# Designing a minibinder against an RmlC-like cupin domain

The target is an RmlC-like cupin domain-containing protein from Aspergillaceae.

Target sequence: MMSQITSSTPHLFEDDLPESANTERKIFAEWASSVPFEKKADDFQIHNSKDLDTKIVPFLRSLNLLDKGYSLVQIPGPKYAPFHHSKGDAFIIPIEILGNSPSASGKPLQEGKRLYMKVNQEVKIEPKLRLLFILL

Starting minibinder: MSFDDDDAAIALFIDAFERMFDRLEALEEEDEDLFKEALLQISEERRRRLDEMFREYGHLNERWRELERRWRRFMRIRARLRREQ

All structures and effects on binding described here are computed predictions, not measurements.

## Candidate 1: R23E

Binder Arg23, in helix 1, packs against target Asp53, Val57, Leu60 and Tyr70, and hydrogen-bonds to Tyr70 and the backbone of Leu66 and Lys68. Does the binder bind the target better with R23E?

Prediction: No, far worse. The complex cannot be placed with confidence. Glutamate cannot donate those backbone hydrogen bonds, and its negative charge probably clashes with target Asp53.

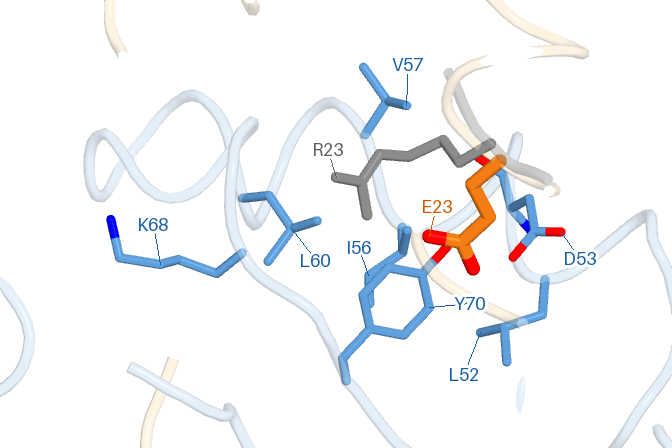
R23E laid onto the starting pose near target Asp53, Val57 and Tyr70, with the old side chain gray, the new one orange and target residues blue. Dashes in these pictures mark polar contacts in a single prediction; a bond that most other predictions lack is treated as absent in the text.

## Candidate 2: R49Y

Binder Arg49, in helix 3, hydrogen-bonds to the backbone of Leu136, the target's last residue. Would R49Y leave the binder binding any differently from the incumbent, the best design so far?

Prediction: Yes, more weakly. No reliable pose emerges. A rigid tyrosine ring is probably a poor replacement for arginine's long, flexible reach to the target backbone.

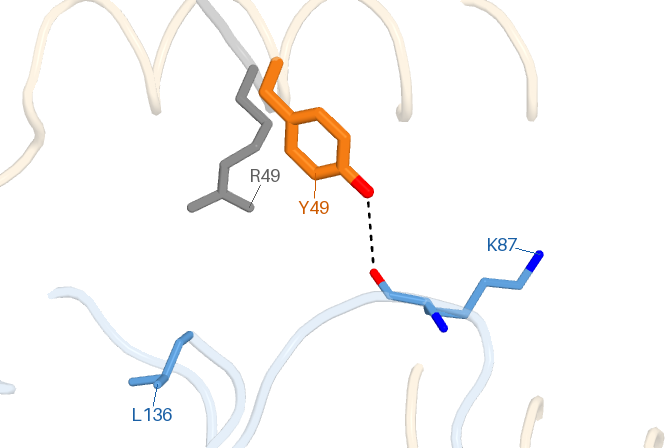
R49Y beside target Lys87 and Leu136.

## Candidate 3: A38Q

Binder Ala38, in helix 2, rests against target Leu66. Can the A38Q variant out-bind the incumbent?

Prediction: No, it falls far short. Its position on the target is uncertain. Alanine lets the helix approach Leu66 closely, and a longer, polar glutamine may not fit there.

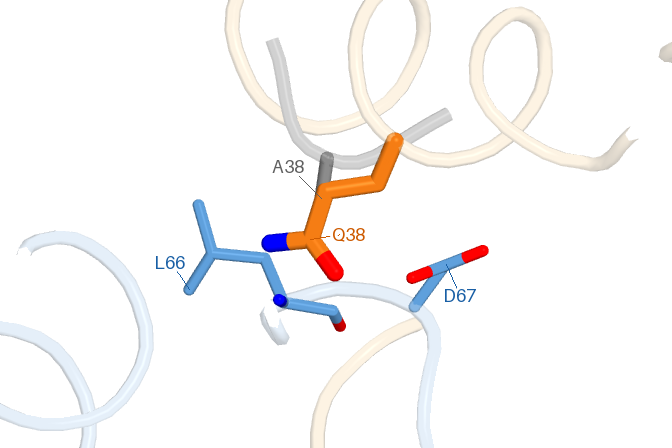
A38Q beside target Leu66 and Asp67.

## Candidate 4: L12N

Binder Leu12, in helix 1, packs against target Ser71 and Phe133. How should the L12N variant be ranked against the incumbent?

Prediction: Below it. Asn12 makes no lasting contact. Binder Ile10 picks up target Phe44, Val73 and Ala81, but binder Ala16 loses target Tyr70 and binder Phe17 loses target Leu135. Removing a hydrophobic anchor seems to shift the helix.

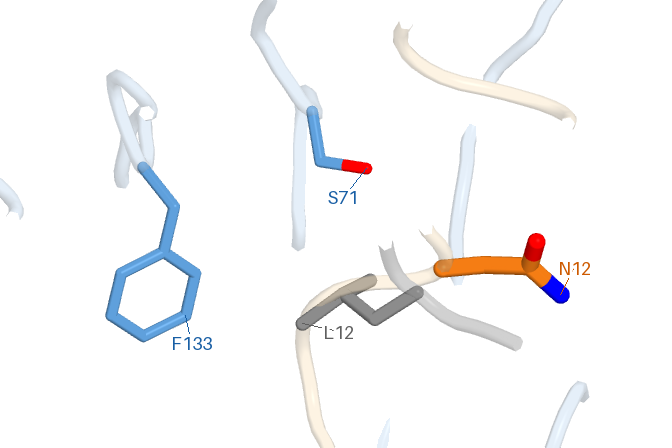
L12N beside target Ser71 and Phe133.

## Candidate 5: A9E

Binder Ala9, early in helix 1, only grazes target His84. Does the binder bind the target better with A9E?

Prediction: Yes, better. Glu9 packs against target His84 and His85 and hydrogen-bonds to His84 and the backbone of His85 and Ser86. A carboxylate suits this loop's hydrogen-bond donors, apparently outweighing the bonds lost from binder Arg19 to target Ser49 and from binder Arg23 to target Tyr70. A9E is carried forward.

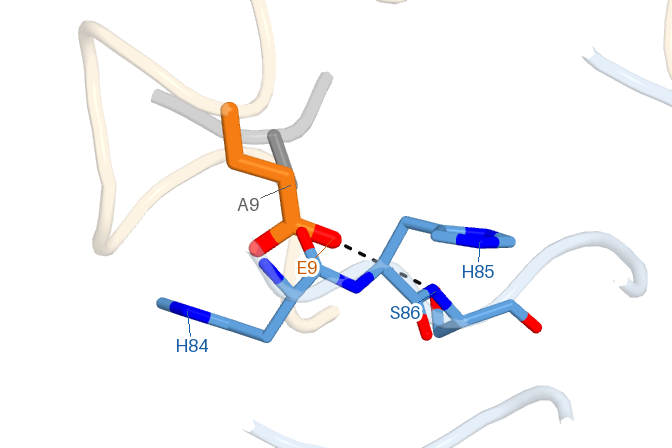
A9E beside target His84, His85 and Ser86.

## Candidate 6: M20D

Binder Met20, in helix 1, lies against the target loop of Asp67, Lys68 and Gly69. Would M20D leave the binder binding any differently from the incumbent?

Prediction: Yes, far more weakly. No dependable binding mode is found. Aspartate probably lacks the length and nonpolar surface to cover this loop, and its charge near target Asp67 may add a penalty.

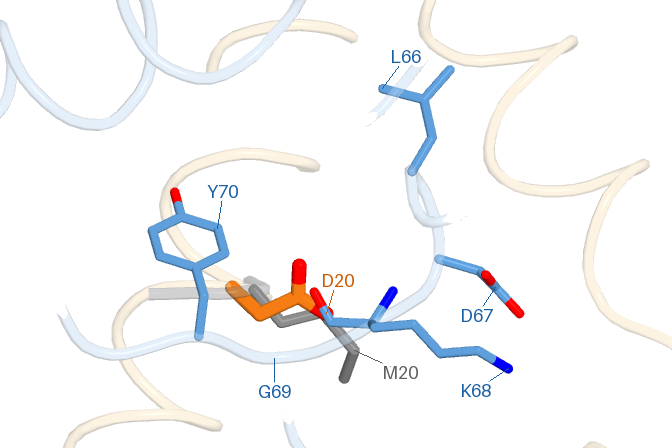
M20D beside target Asp67, Lys68 and Gly69.

## Candidate 7: L27I

Binder Leu27, in helix 1, makes only glancing contact with target Val57. Can the L27I variant out-bind the incumbent?

Prediction: No, it falls far short. Ile27 brushes Val57 just as lightly, so the contacts do not explain the drop. Isoleucine branches closer to the backbone and might disturb the binder's own packing.

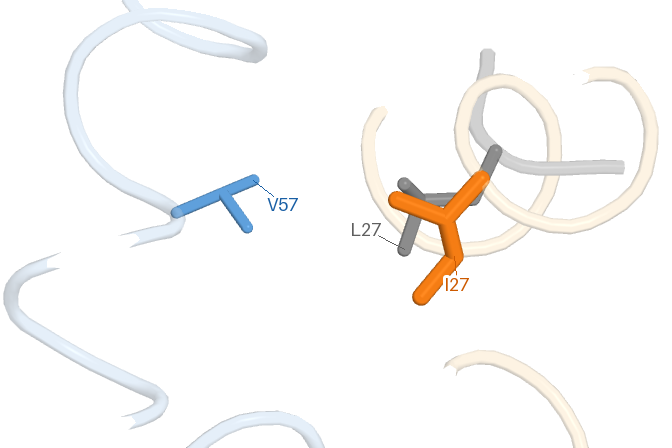
L27I beside target Val57.

## Candidate 8: L34W

Binder Leu34, in helix 2, packs against target Arg61 in the incumbent. How should the L34W variant be ranked?

Prediction: Far below the incumbent. The variant has no well-defined pose. Tryptophan can stack on arginine, but its large ring may be hard to accommodate where these binder and target helices meet.

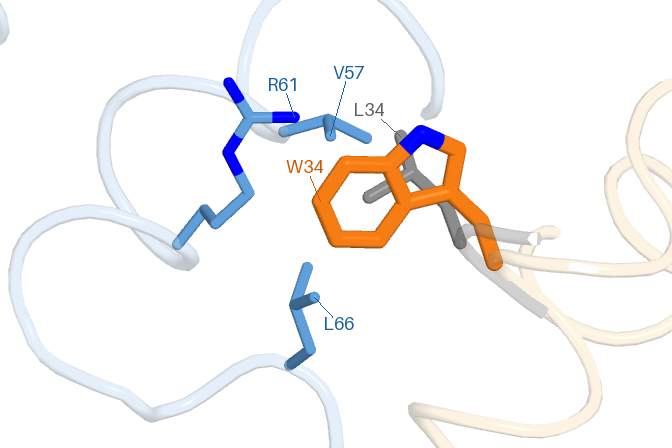
L34W beside target Val57, Arg61 and Leu66.

## Candidate 9: R49F

In the incumbent, binder Arg49 hydrogen-bonds to the backbone of both target Lys87 and Leu136. Does the binder bind the target better with R49F?

Prediction: No, far worse. Phe49 merely skims Lys87. Binder Arg23 gains packing on target Leu66, while binder Arg19 loses its hydrogen bond to target Asn48. As with tyrosine, the likely problem is that a ring cannot reproduce arginine's bonds to the backbone.

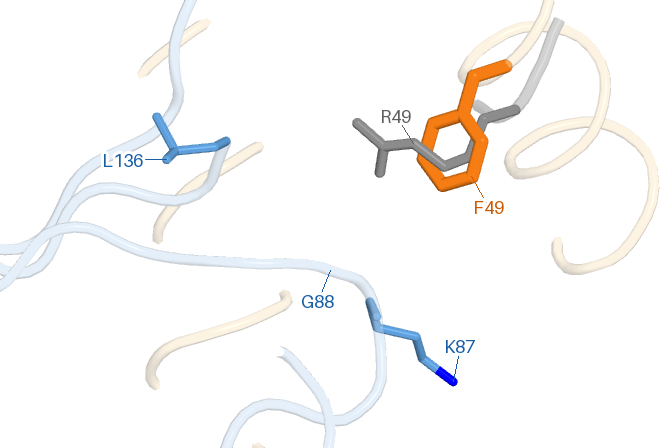
R49F beside target Lys87, Gly88 and Leu136.

## Candidate 10: F13R+R23V+L34A+R46S

Binder Phe13 packs against target His85, Lys87 and Leu135. Binder Arg23 spans the surface from target Asp53 to Tyr70, and binder Leu34 touches target Arg61. Binder Arg46, in helix 3, salt-bridges to target Asp67, lies against the like-charged Lys68 and hydrogen-bonds to the backbone of Asp67 and Leu136. Would F13R+R23V+L34A+R46S leave the binder binding any differently from the incumbent?

Prediction: Yes, more weakly. On the target, Arg13 keeps only Lys87, Val23 keeps only Asp53 and Tyr70, and Ala34 and Ser46 make just faint contact. A new salt bridge from binder Asp31 to target Arg61 does not appear to compensate. All four positions lose contacts, so none can be singled out.

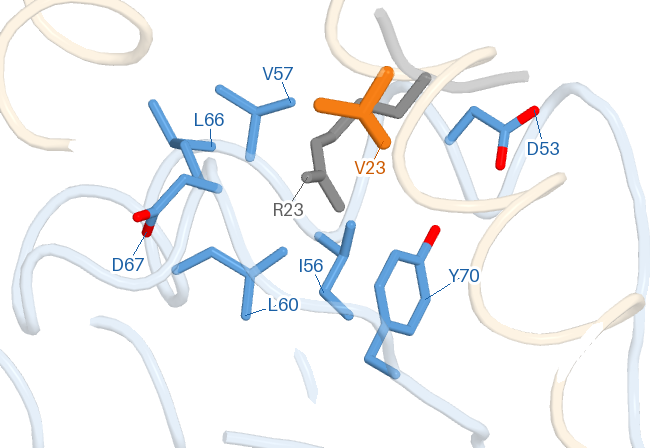
R23V, one of the four substitutions, beside target Asp53, Val57 and Tyr70.

## Candidate 11: R19L

Binder Arg19, in helix 1, salt-bridges to target Asp53, hydrogen-bonds to Asn48 and packs against Asn48 and Tyr70. Can the R19L variant out-bind the incumbent?

Prediction: No, it falls far short. Its placement is unreliable. Leucine offers neither charge nor hydrogen bonds, and probably leaves target Asp53 less well balanced beside the binder's own acidic Asp22.

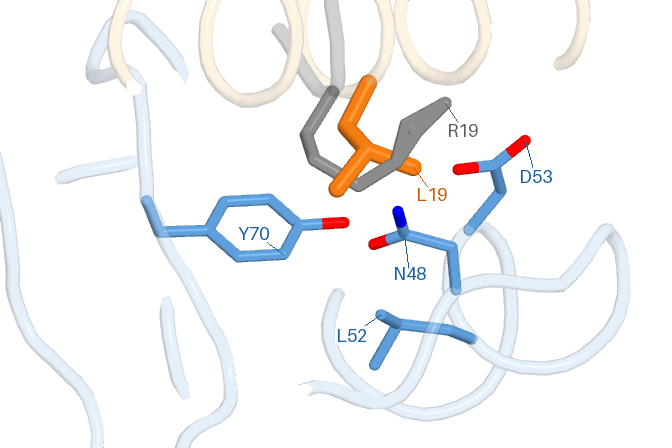
R19L beside target Asn48, Asp53 and Tyr70.

## Candidate 12: F17L

Binder Phe17, in helix 1, packs against target Leu135. How should the F17L variant be ranked against the incumbent?

Prediction: Below it. Leu17 has no steady partner on the target. Binder Glu9 gains packing on target Ser86, but binder Arg49 loses its bond to the target Lys87 backbone. Reaching Leu135 seems to take an aromatic ring's size as well as hydrophobicity.

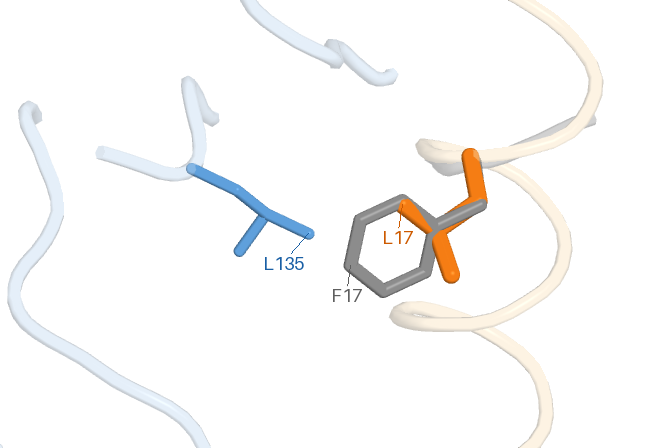
F17L beside target Leu135.

## Candidate 13: M20S

Binder Met20 still covers target Asp67, Lys68 and Gly69. Does the binder bind the target better with M20S?

Prediction: No, far worse. The pose is again uncertain. Since neutral serine fares poorly too, charge alone is unlikely to explain the aspartate result. Both lack methionine's long, nonpolar side chain.

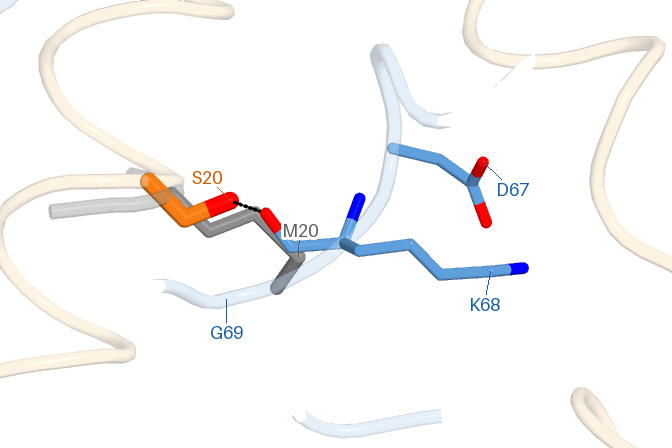
M20S beside target Asp67, Lys68 and Gly69.

## Candidate 14: M53V

Binder Met53, in helix 3, packs against target Lys87. Would M53V leave the binder binding any differently from the incumbent?

Prediction: Yes, far more strongly. Val53 has only slight contact with Lys87. Binder Phe17 gains target Gly69, and binder Arg19 trades its hydrogen bond to target Asn48 for bonds to the backbone of Asn48 and Ser49. Binder Ala8 and Leu12 lose target Phe44 and Phe83, respectively. These mixed changes do not explain so large a gain, though a smaller side chain may let the binder settle better. M53V is carried forward with A9E.

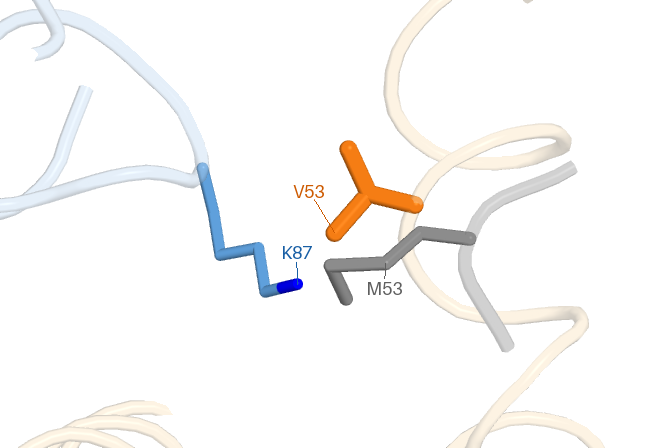
M53V beside target Lys87.

## Candidate 15: A8P+A11I+F17Y+E45R

Binder Ala8 and Ala11 in helix 1 and Glu45 in helix 3 make no consistent target contact. Binder Phe17 packs against target Gly69 and Leu135. Can the A8P+A11I+F17Y+E45R variant out-bind the incumbent?

Prediction: Yes, it can. Pro8 packs against target Phe44, and Ile11 against Lys40 and Phe44. Tyr17 keeps Leu135 but not Gly69, and Arg45 stays out of contact. Binder Leu12 regains target Phe83 and binder Asp15 meets target Ile46, while binder Arg19 loses its new backbone bonds. Extra nonpolar packing around Phe44 is a plausible reason, but no substitution is isolated. All four are carried forward.

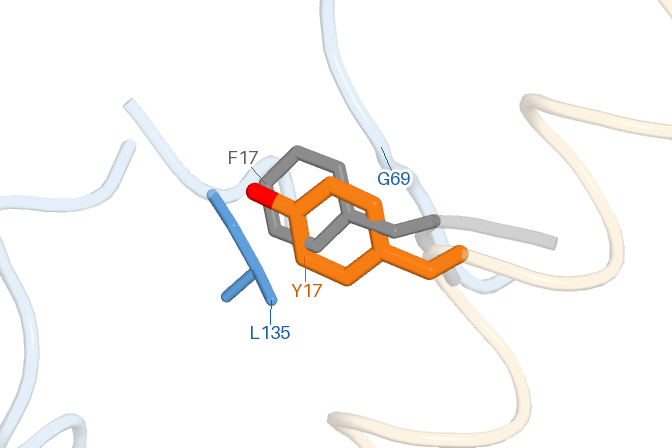
F17Y, one of the four substitutions, beside target Gly69 and Leu135.

## Candidate 16: L34W

Binder Leu34 still packs against target Arg61, now in an incumbent carrying six substitutions. How should L34W be ranked in this background?

Prediction: Below the incumbent. This time Trp34 has a defined position against Arg61, but it adds no new partner. The contacts give no clear cause for the loss, although excess bulk would fit both tryptophan results.

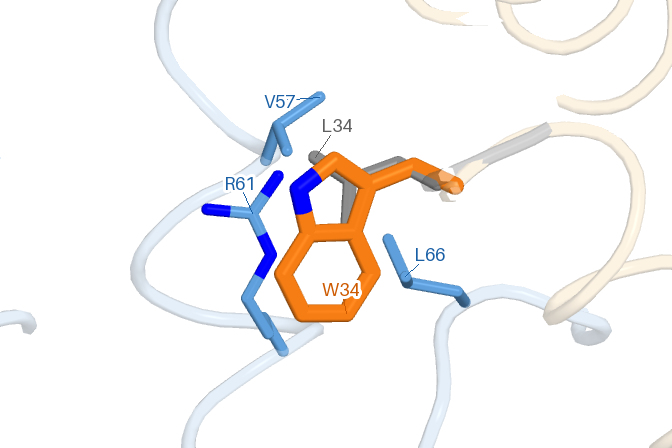
L34W beside target Val57, Arg61 and Leu66.

## Candidate 17: P8I+L34A+Q41R+R49L

Binder Pro8 touches target Phe44, and binder Leu34 touches target Arg61. Binder Gln41, in helix 2, packs against target Asn64 and Asp67 and hydrogen-bonds to the Leu66 backbone. Binder Arg49 bonds to the backbone of target Lys87 and Leu136. Does the binder bind the target better with P8I+L34A+Q41R+R49L?

Prediction: No, worse. Ile8 extends its packing to target Ala41, Ala81 and Pro82, and Arg41 hydrogen-bonds to target Asn64. However, Ala34 loses contact, and Leu49 only packs against target Lys87, with binder Arg46 taking over its backbone bonds. Binder Glu37 loses its salt bridge to target Arg61, and binder Ala38 leaves target Leu66. A loosened helix 2 and the missing Arg49 are both plausible causes.

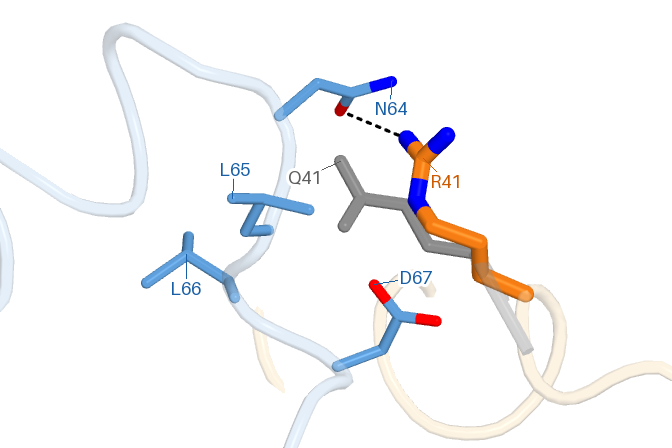
Q41R, one of the four substitutions, beside target Asn64, Leu66 and Asp67.

## Candidate 18: Q41R

Binder Gln41 retains its contacts with target Asn64, Asp67 and the Leu66 backbone. Would Q41R alone leave the binder binding any differently from the incumbent?

Prediction: No, essentially no differently. Arg41 keeps the packing and exchanges the Leu66 hydrogen bond for one to Asn64, apparently an even trade. This suggests that the previous candidate's loss comes mainly from its other substitutions. The incumbent keeps Gln41.

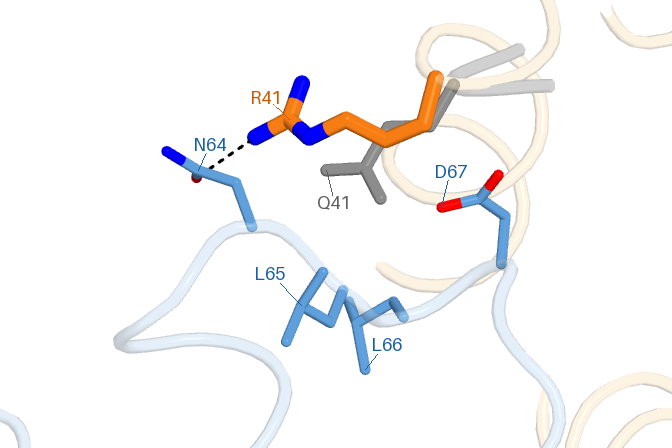
Q41R beside target Asn64, Leu66 and Asp67.

## Candidate 19: P8A+F13Y+R19N+L34D

Binder Pro8 packs against target Phe44, and binder Phe13 against target His85 and Leu135. Binder Arg19 touches target Asn48 and Tyr70 and salt-bridges to Asp53, while binder Leu34 rests on target Arg61. Can the P8A+F13Y+R19N+L34D variant out-bind the incumbent?

Prediction: No, it falls short. Ala8 keeps Phe44, and Tyr13 adds hydrogen bonds along target His85, Ser86 and Lys87. Asn19 hydrogen-bonds to target Asn48 and the Tyr70 backbone but gives up the Asp53 salt bridge. Asp34 pairs with target Arg61 as binder Glu37 loses that pairing, and binder Asp5 comes near the like-charged target Glu122. Losing Arg19's charge would fit the R19L result, but the blame cannot be assigned to one substitution.

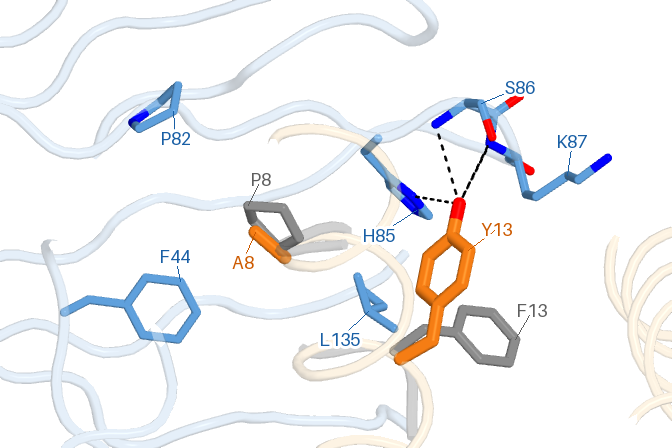
F13Y and P8A beside target Phe44, His85, Ser86 and Leu135.

## What this target wants from a binder

The best design is candidate 15, which carries A8P+A9E+A11I+F17Y+E45R+M53V. It has a confidently modelled interface and is predicted to bind far better than the starting design.

Final minibinder: MSFDDDDPEIILFIDAYERMFDRLEALEEEDEDLFKEALLQISERRRRRLDEVFREYGHLNERWRELERRWRRFMRIRARLRREQ

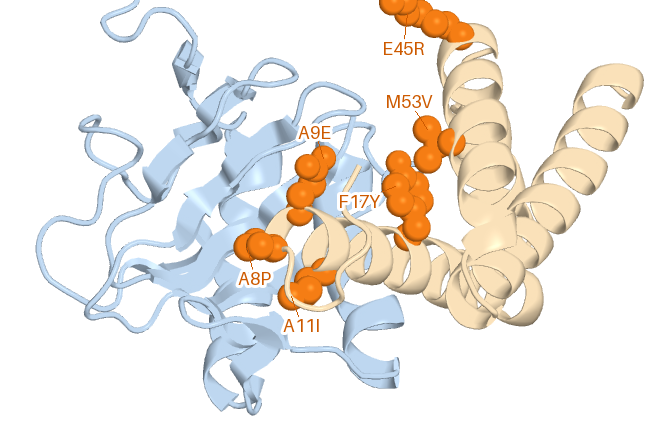
The final complex, with the target pale blue, the binder pale orange and side chains that differ from the start shown as orange spheres.

Helix 1 carries most of the interface. The predictions favor a hydrophobic Leu12 against target Phe44, Ile46, Phe83 and Phe133, an aromatic ring at binder position 17 against target Leu135, and a long, nonpolar Met20 across the target loop from Asp67 to Gly69. Binder Pro8 and Ile11 extend the packing around target Phe44, though their benefit is seen only as part of a group.

For polar contacts, the predictions favor binder Glu9 at the target loop from His84 to Ser86, and binder Arg19 and Arg23 near target Asp53 and Tyr70. Binder Arg23 and Arg49 also donate hydrogen bonds to the target backbone. Binder Arg46 pairs with target Asp67, but is never changed alone.

Elsewhere, fit seems to matter more than bulk. The predictions favor leucine at binder positions 27 and 34, a small Ala38 against target Leu66, and valine over methionine at binder position 53. Binder position 41 accepts glutamine or arginine.

They disfavor short polar residues at binder positions 12 and 20, leucine at 17 or 19, an acid at 23, isoleucine at 27, tryptophan at 34, glutamine at 38 and aromatic rings at 49.